Interviewer: The site on CheD, a chemotaxis protein from Pseudomonadales, mixes greasy side chains, charged ones and exposed strand backbone. How does a 72-residue minibinder satisfy them all?

The target sequence is: MMTALGSGIDIFLHPGEWYFGDQHTRIRTVLGSCVAVTLWHPEHRLGGMCHFMLPDNRGPAGSLNARYGTEALQLLVAEIRKHGGKAEEYEAKLFGGASMFGLGVEANSIADRNIKIAEELMQRHNLNVLARSLGGSVYRQLVFDLAEGDVWVRLGEPPEYDCCLATGGAA

The starting binder is: MVRKELGDRSMRATRGDLTLRAHLDWEPVGPNTDYLLEVVIDRNGEPTVYFYRFPNRDEMLAFIDYLFDLYF

Predicted structure:
């Protein structure tokens, strides 16, 4: 059965942003060295995504900031609890962490560190990882549909006609 | 006049100010994930993007054939 993706809420997630929504939500993003985590509850069709840039906050204590992986996951898990759920009830998927120009810095690159912290946070928060699309050397475009919890990836730079592009605006 | 371009990951046809594109290069990630088709309909340089999901590749391809026959 063919189904058009919904007419509800369409969110483009920029680096350092996060969003938590319901079954009428579609979340899109573009990843280079950043990592996105998708969380989805298969019974309630609630879920969210974060797009973090760096593993952890090195600055002074303050409000949580989703540009950091540790804090992005804290924000998402708090939202899960706010809706009466438990982290282990959610399906997790991990994306990104491409090494765009990895000359002699294969180990401990930003991309590699983001992948590493993402995996550690899944264990720390008792999240069940169902799938991964990590590493490599090209951009990823993502579509996350909360109606069924599906995520699709397209490799390469986003096309010019896609709004809210990470690579540029109108010419 | 109708101009068509066919490839493994995309299809395109143009007639006057109308361009229809179908992109098959979205890869499902995870178990039991449907196939995703991106359709771009561009009239007079004003593109609109549509997404459709399908339980299998054959239904996706059949819809692409139907869609191109509908417009061209």
């Amino acid at each position: 059965m063919m189904t058009a993706l919904g007419s509800g809420i369409d969110i483009f997630l920029h680096p350092g942003e996060w969003y938590f929504g319901d079954q009428h939500t579609r979340i899109r993003t573009v990843l280079g060295s950043c990592v996105a985590v998708t969380l989805w509850h298969p019974e309630h069709r609630l879920g969210g995504m974060c797009h973090f840039m760096l593993p952890d906050n090195r600055g002074p204590a303050g409000s949580l900031n989703a540009r950091y992986g540790t804090e992005a996951l804290q924000l998402l898990v708090a939202e899960i609890r706010k809706h009466g759920g438990k982290a282990e009830e959610y399906e997790a998927k991990l994306f990104g962490g491409a090494s765009m120009f990895g000359l002699g810095v294969e180990a401990n690159s930003i991309a590699d560190r983001n992948i590493k912290i993402a995996e550690e946070l899944m264990q720390r928060h008792n999240l069940n990882v169902l799938a991964r699309s990590l590493g490599g050397s090209v951009y990823r475009q993502l579509v996350f549909d909360l109606a069924e919890g599906d995520v699709w990836v397209r490799l390469g730079e986003p096309p010019e006609y896609d709004c809210c592009l990470a690579t540029g605006g109108a010419a | 006049m109708v101009r068509k371009e066919l490839g493994d990951r995309s299809m395109r046809a143009t007639r006057g100010d109308l361009t229809l594109r179908a992109h098959l290069d979205w890869e499902p990630v995870g178990p039991n994930t449907d196939y995703l088709l991106e359709v771009v309909i561009d009239r007079n340089g004003e593109p609109t993007v549509y997404f459709y999901r399908f339980p299998n590749r054959d239904e996706m391809l059949a819809f692409i054939d139907y869609l191109f026959d509908l417009y061209f």

Designer: It lays strands alongside the target's, pairing backbones and bringing side chains together. Every structure and binding outcome here is a model's prediction, not a measurement. Each round tests a swap against the parent, the best design so far.

Interviewer: What does Glu27→Leu do, in the binder's fourth strand?

Designer: It is predicted to bind far worse. Leucine keeps the backbone hydrogen bond to target Val153 and adds contact with target Leu155, but the pose shifts, and binder Glu38 loses its salt bridge to target Arg154. The new greasy contact apparently cannot make up for that rearrangement.

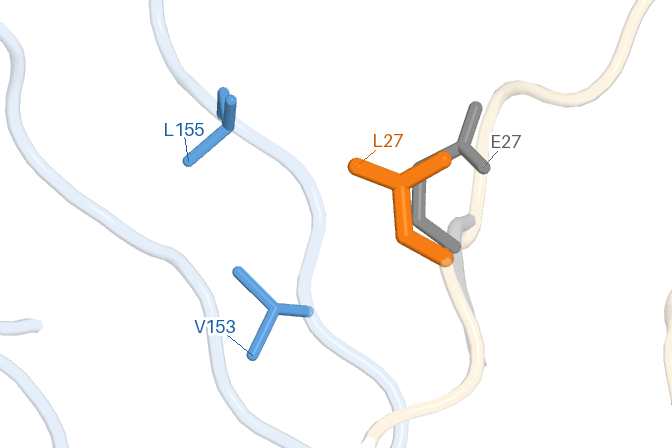
Glu27→Leu beside target Val153 and Leu155, with the old side chain gray, the new one orange and target residues blue. Each close-up shows one of several predicted models, with close polar atoms joined by dashes; the text follows the consensus of the predictions, so the two can differ.

Interviewer: And Val29→Glu, in the following loop?

Designer: A large predicted loss. Valine rests against target Phe95 and Val153, while its backbone bonds to Lys93 and Val151. With glutamate, the model finds no reliable placement for the binder. Burying a charge against that nonpolar patch is probably costly.

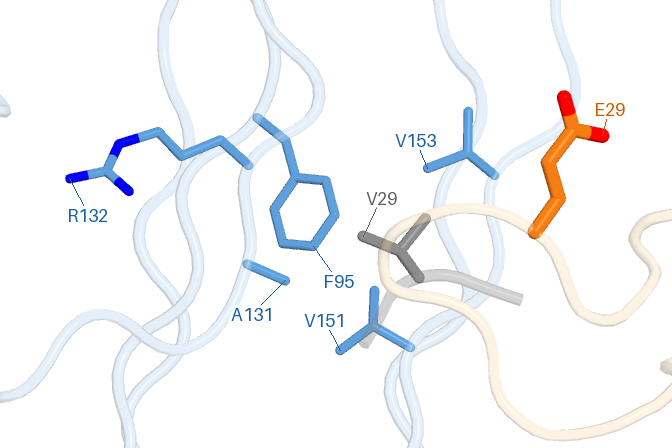
Val29→Glu, overlaid on the parent's pose, near target Phe95, Val151 and Val153.

Interviewer: What about Phe63→Tyr, in the helix?

Designer: That is predicted to be neutral. Either ring lies against target Met2, so the added hydroxyl seems to matter little. The parent stays.

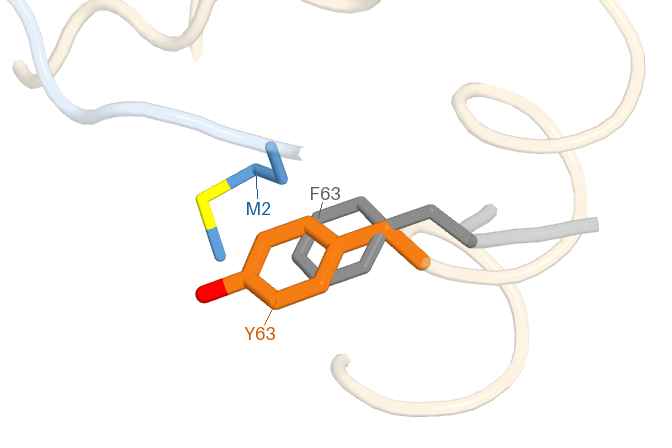
Phe63→Tyr beside target Met2.

Interviewer: How does Asp25→Lys fare?

Designer: The modelled interaction gets much weaker. This loop aspartate forms a salt bridge with target Arg154, and the lysine variant has no convincing docked arrangement. Presumably attraction turns to repulsion when one positive charge faces another.

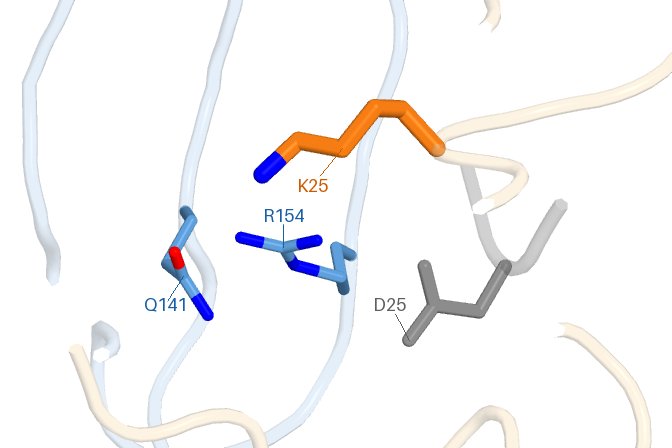
Asp25→Lys, overlaid on the parent's pose, near target Gln141 and Arg154.

Interviewer: And Arg53→His, in the sixth strand?

Designer: It is a poorer predicted binder. Arginine forms salt bridges with target Asp145 and Asp150, and pairs its backbone with Thr3. Histidine gives those up and leans on target Trp152. Binder Phe51 also loses its backbone bond and side-chain contact with target Leu5, so the cost may lie in loosening the strand.

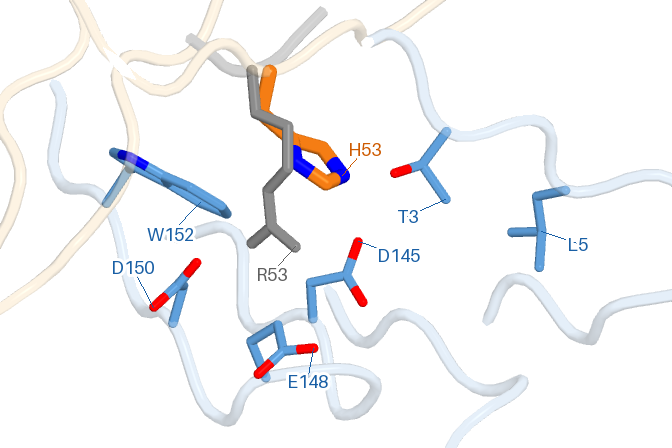
Arg53→His among target Thr3, Asp145, Asp150 and Trp152.

Interviewer: What happens with Phe51→Gln, in the same strand?

Designer: It is predicted to be strongly deleterious. Phenylalanine covers target Leu5 and Val143 and pairs its backbone with Leu5. Glutamine instead hydrogen-bonds to target Arg26, the pose moves, and binder Leu36 also leaves Leu5 and Val143. A polar amide seems unable to hold this hydrophobic cluster together.

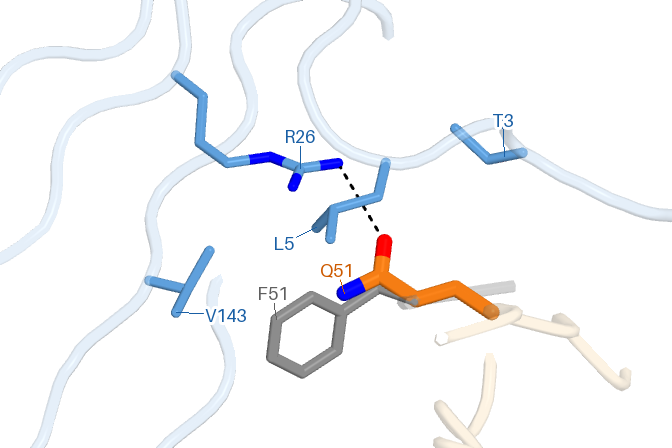
Phe51→Gln near target Leu5, Arg26 and Val143.

Interviewer: How about Val29→Leu?

Designer: The modelled interaction gets weaker. Leucine keeps the backbone bonds and the contact with target Phe95, but trades Val153 for Ala131, Arg132 and Ser133. Being greasy may not be enough: the spot seems to suit valine's compact shape.

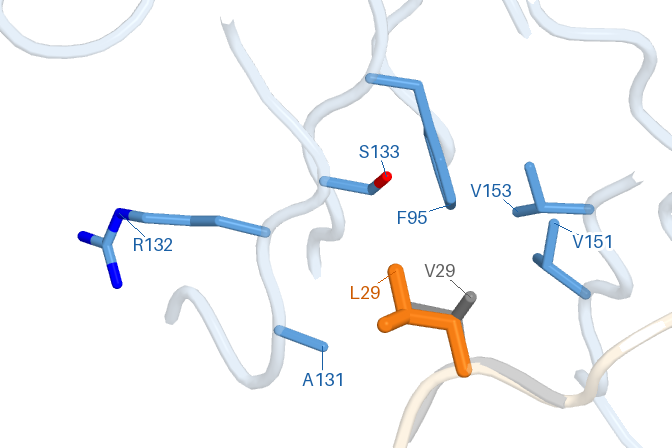
Val29→Leu among target Phe95, Ala131, Arg132, Ser133 and Val153.

Interviewer: And Tyr35→Leu, in the fifth strand?

Designer: It is a better predicted binder and becomes the parent. Both side chains only graze target Trp152, so the effect is probably indirect. In the neighbouring binder loop, Val29 gains contact with target Ser133 and Asn32 with Asp150, while Thr33 lets go of Asp150 and Trp152. Binder Phe51 also reaches target Arg28.

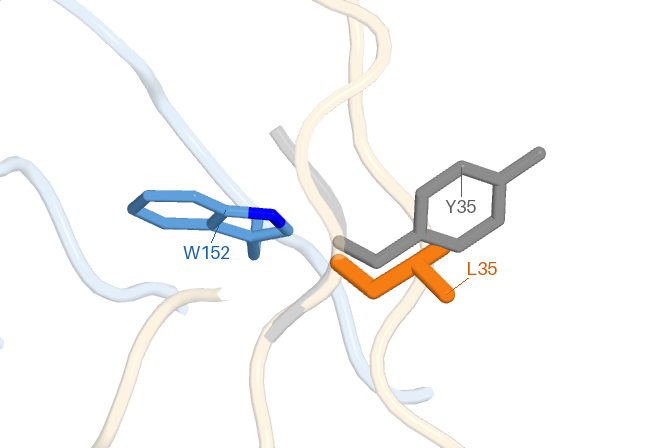
Tyr35→Leu near target Trp152.

Interviewer: What does Val29→Leu do on this parent?

Designer: It is again predicted to bind worse. Leucine adds target Ala131 but leaves Val153, and this time the backbone bond to Lys93 goes too. Losing Val153 on both parents suggests that the longer side chain fits poorly.

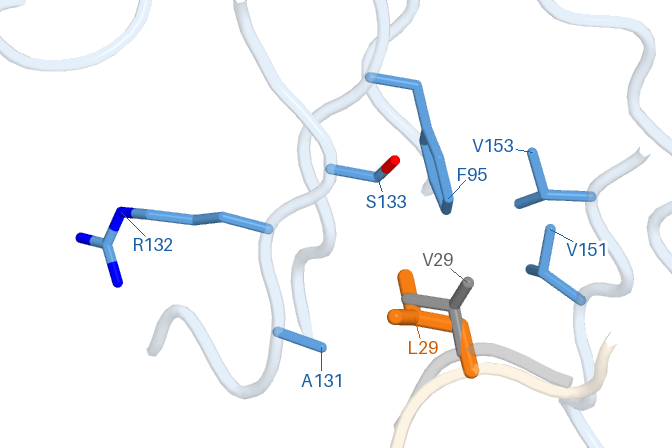
Val29→Leu near target Phe95, Ala131, Ser133 and Val153.

Interviewer: And Trp26→Ser, in the fourth strand?

Designer: The predicted loss is severe. Tryptophan spans two target strands, touching Gln141, Leu142 and Val143 on one, and Trp152, Val153 and Arg154 on the other. Serine can cover little of that surface, which likely explains why the model cannot settle on a complex.

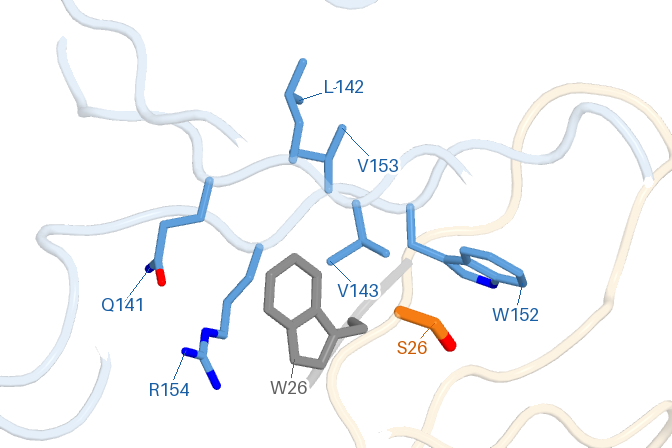
Trp26→Ser, overlaid on the parent's pose, near target Gln141, Val143, Trp152 and Arg154.

Interviewer: What comes of Arg53→Asn?

Designer: Predicted binding is about unchanged, and arginine stays. Asparagine merely brushes target Asp145 and Trp152, giving up the salt bridges and the backbone bond to Thr3, so those appear dispensable here. Unlike histidine, it leaves binder Phe51 paired with target Leu5. That might explain the difference, though the parents also differ.

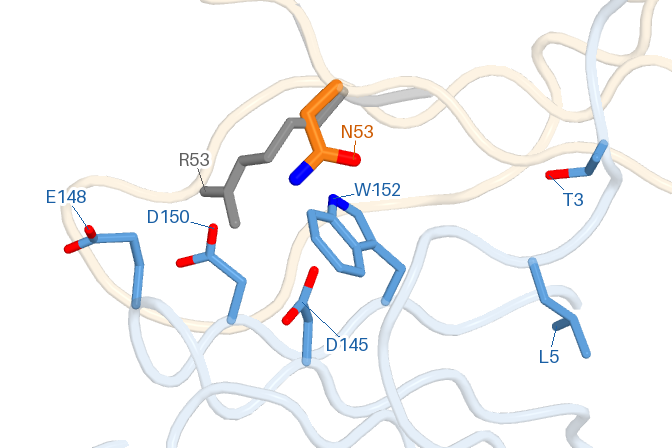
Arg53→Asn among target Thr3, Asp145, Asp150 and Trp152.

Interviewer: And Arg9→Lys, in a loop?

Designer: It is predicted to be beneficial and is carried forward. Neither residue makes lasting contact with the target. Elsewhere, binder His23 gains a hydrogen bond and side-chain contact with target Arg154, while binder Val49 leaves Leu165 and Arg53 leaves Glu148. The contacts don't show how this swap produces the gain.

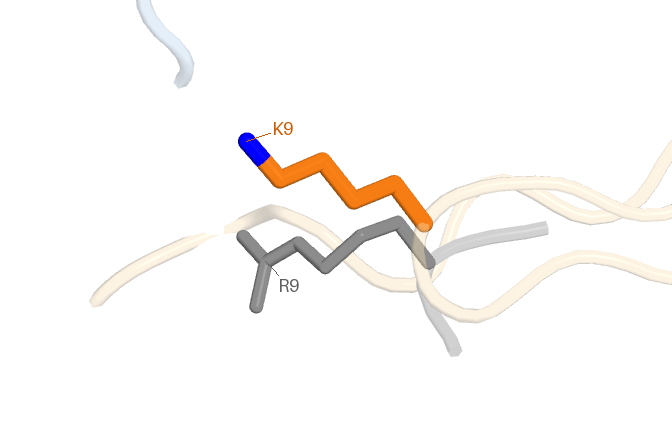
Arg9→Lys, with no target residue close enough to draw.

Interviewer: What about Phe54→Val, in the sixth strand?

Designer: The modelled interaction gets stronger, making this the parent. Valine touches target Met2 just as phenylalanine does, and binder Arg53 stops resting against target Thr3. An aromatic ring seems unnecessary here, but the contacts leave the improvement unexplained.

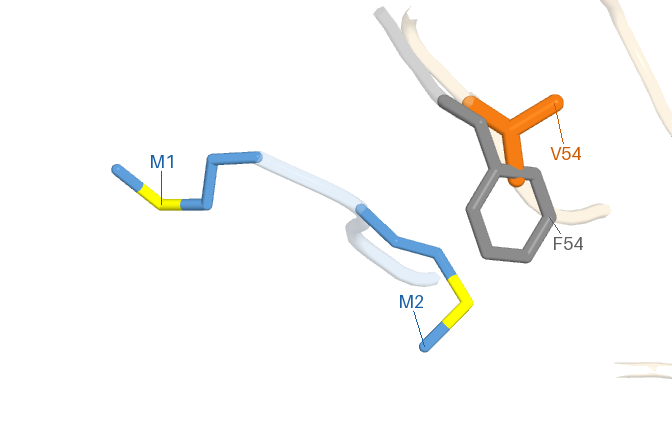
Phe54→Val beside target Met1 and Met2.

Interviewer: How does the loop swap Pro31→Arg turn out?

Designer: There is no clear predicted gain or loss, so proline remains. Proline only skims target Lys93, whereas arginine forms a salt bridge with Glu91. Binder Val29 meanwhile loses target Ser133. Exposed ion pairs compete with water, which may be why this one adds so little.

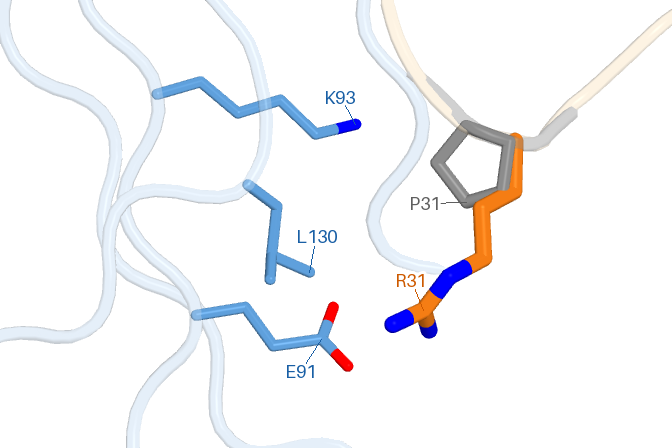
Pro31→Arg near target Glu91 and Lys93.

Interviewer: And Pro28→Ala, in the fourth strand?

Designer: It is predicted to be deleterious. Proline's ring sits against target Trp152, while alanine hardly reaches it or Val151. Proline also restricts the backbone, so both surface coverage and rigidity may suffer.

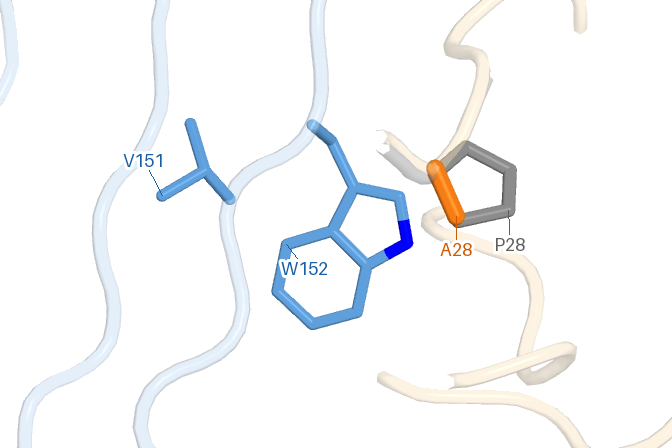
Pro28→Ala beside target Val151 and Trp152.

Interviewer: What does His23→Tyr do, in the third strand?

Designer: The modelled interaction holds about steady, and histidine stays. Tyrosine still lies against target Arg154 and adds Tyr161, but lacks histidine's hydrogen bond to Arg154. The exchange looks roughly even.

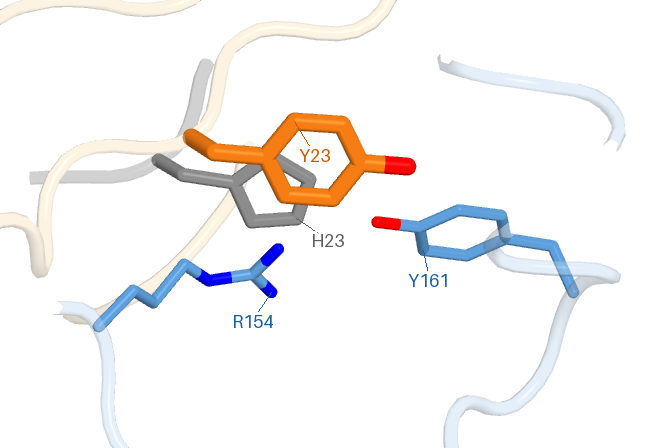
His23→Tyr beside target Arg154 and Tyr161.

Interviewer: Which design comes out best overall?

Designer: The one carrying Tyr35→Leu, Arg9→Lys and Phe54→Val. It is a far better predicted binder than the start, with a confidently modelled interface.

Its sequence is: MVRKELGDKSMRATRGDLTLRAHLDWEPVGPNTDLLLEVVIDRNGEPTVYFYRVPNRDEMLAFIDYLFDLYF

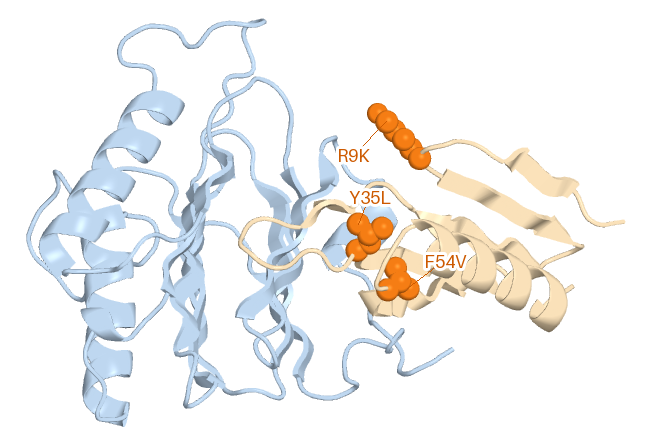
The final complex, with the target pale blue, the binder pale orange and side chains that differ from the start as orange spheres.

Interviewer: So what does this target want from a binder?

Designer: The predictions favor backbone pairing with target Val151, Val153 and Leu5, backed by well-fitted nonpolar side chains. On the binder, that means a broad aromatic at 26, proline at 28 against target Trp152, compact valine at 29 by target Phe95 and Val153, and Phe51 with Leu36 over target Leu5 and Val143. They also favor an acid at 25 facing target Arg154, and keeping Glu27.

At the margins they prefer leucine at 35, lysine at 9 and valine at 54, for less obvious reasons. Positions 23, 31 and 63 tolerate the alternatives tried, and 53 accepts asparagine, though histidine is disfavored. They argue against a positive charge at 25, shrinking 26 or 28, lengthening 29, and polar groups in the hydrophobic patches. An added contact alone doesn't ensure a predicted gain, especially if the pose shifts.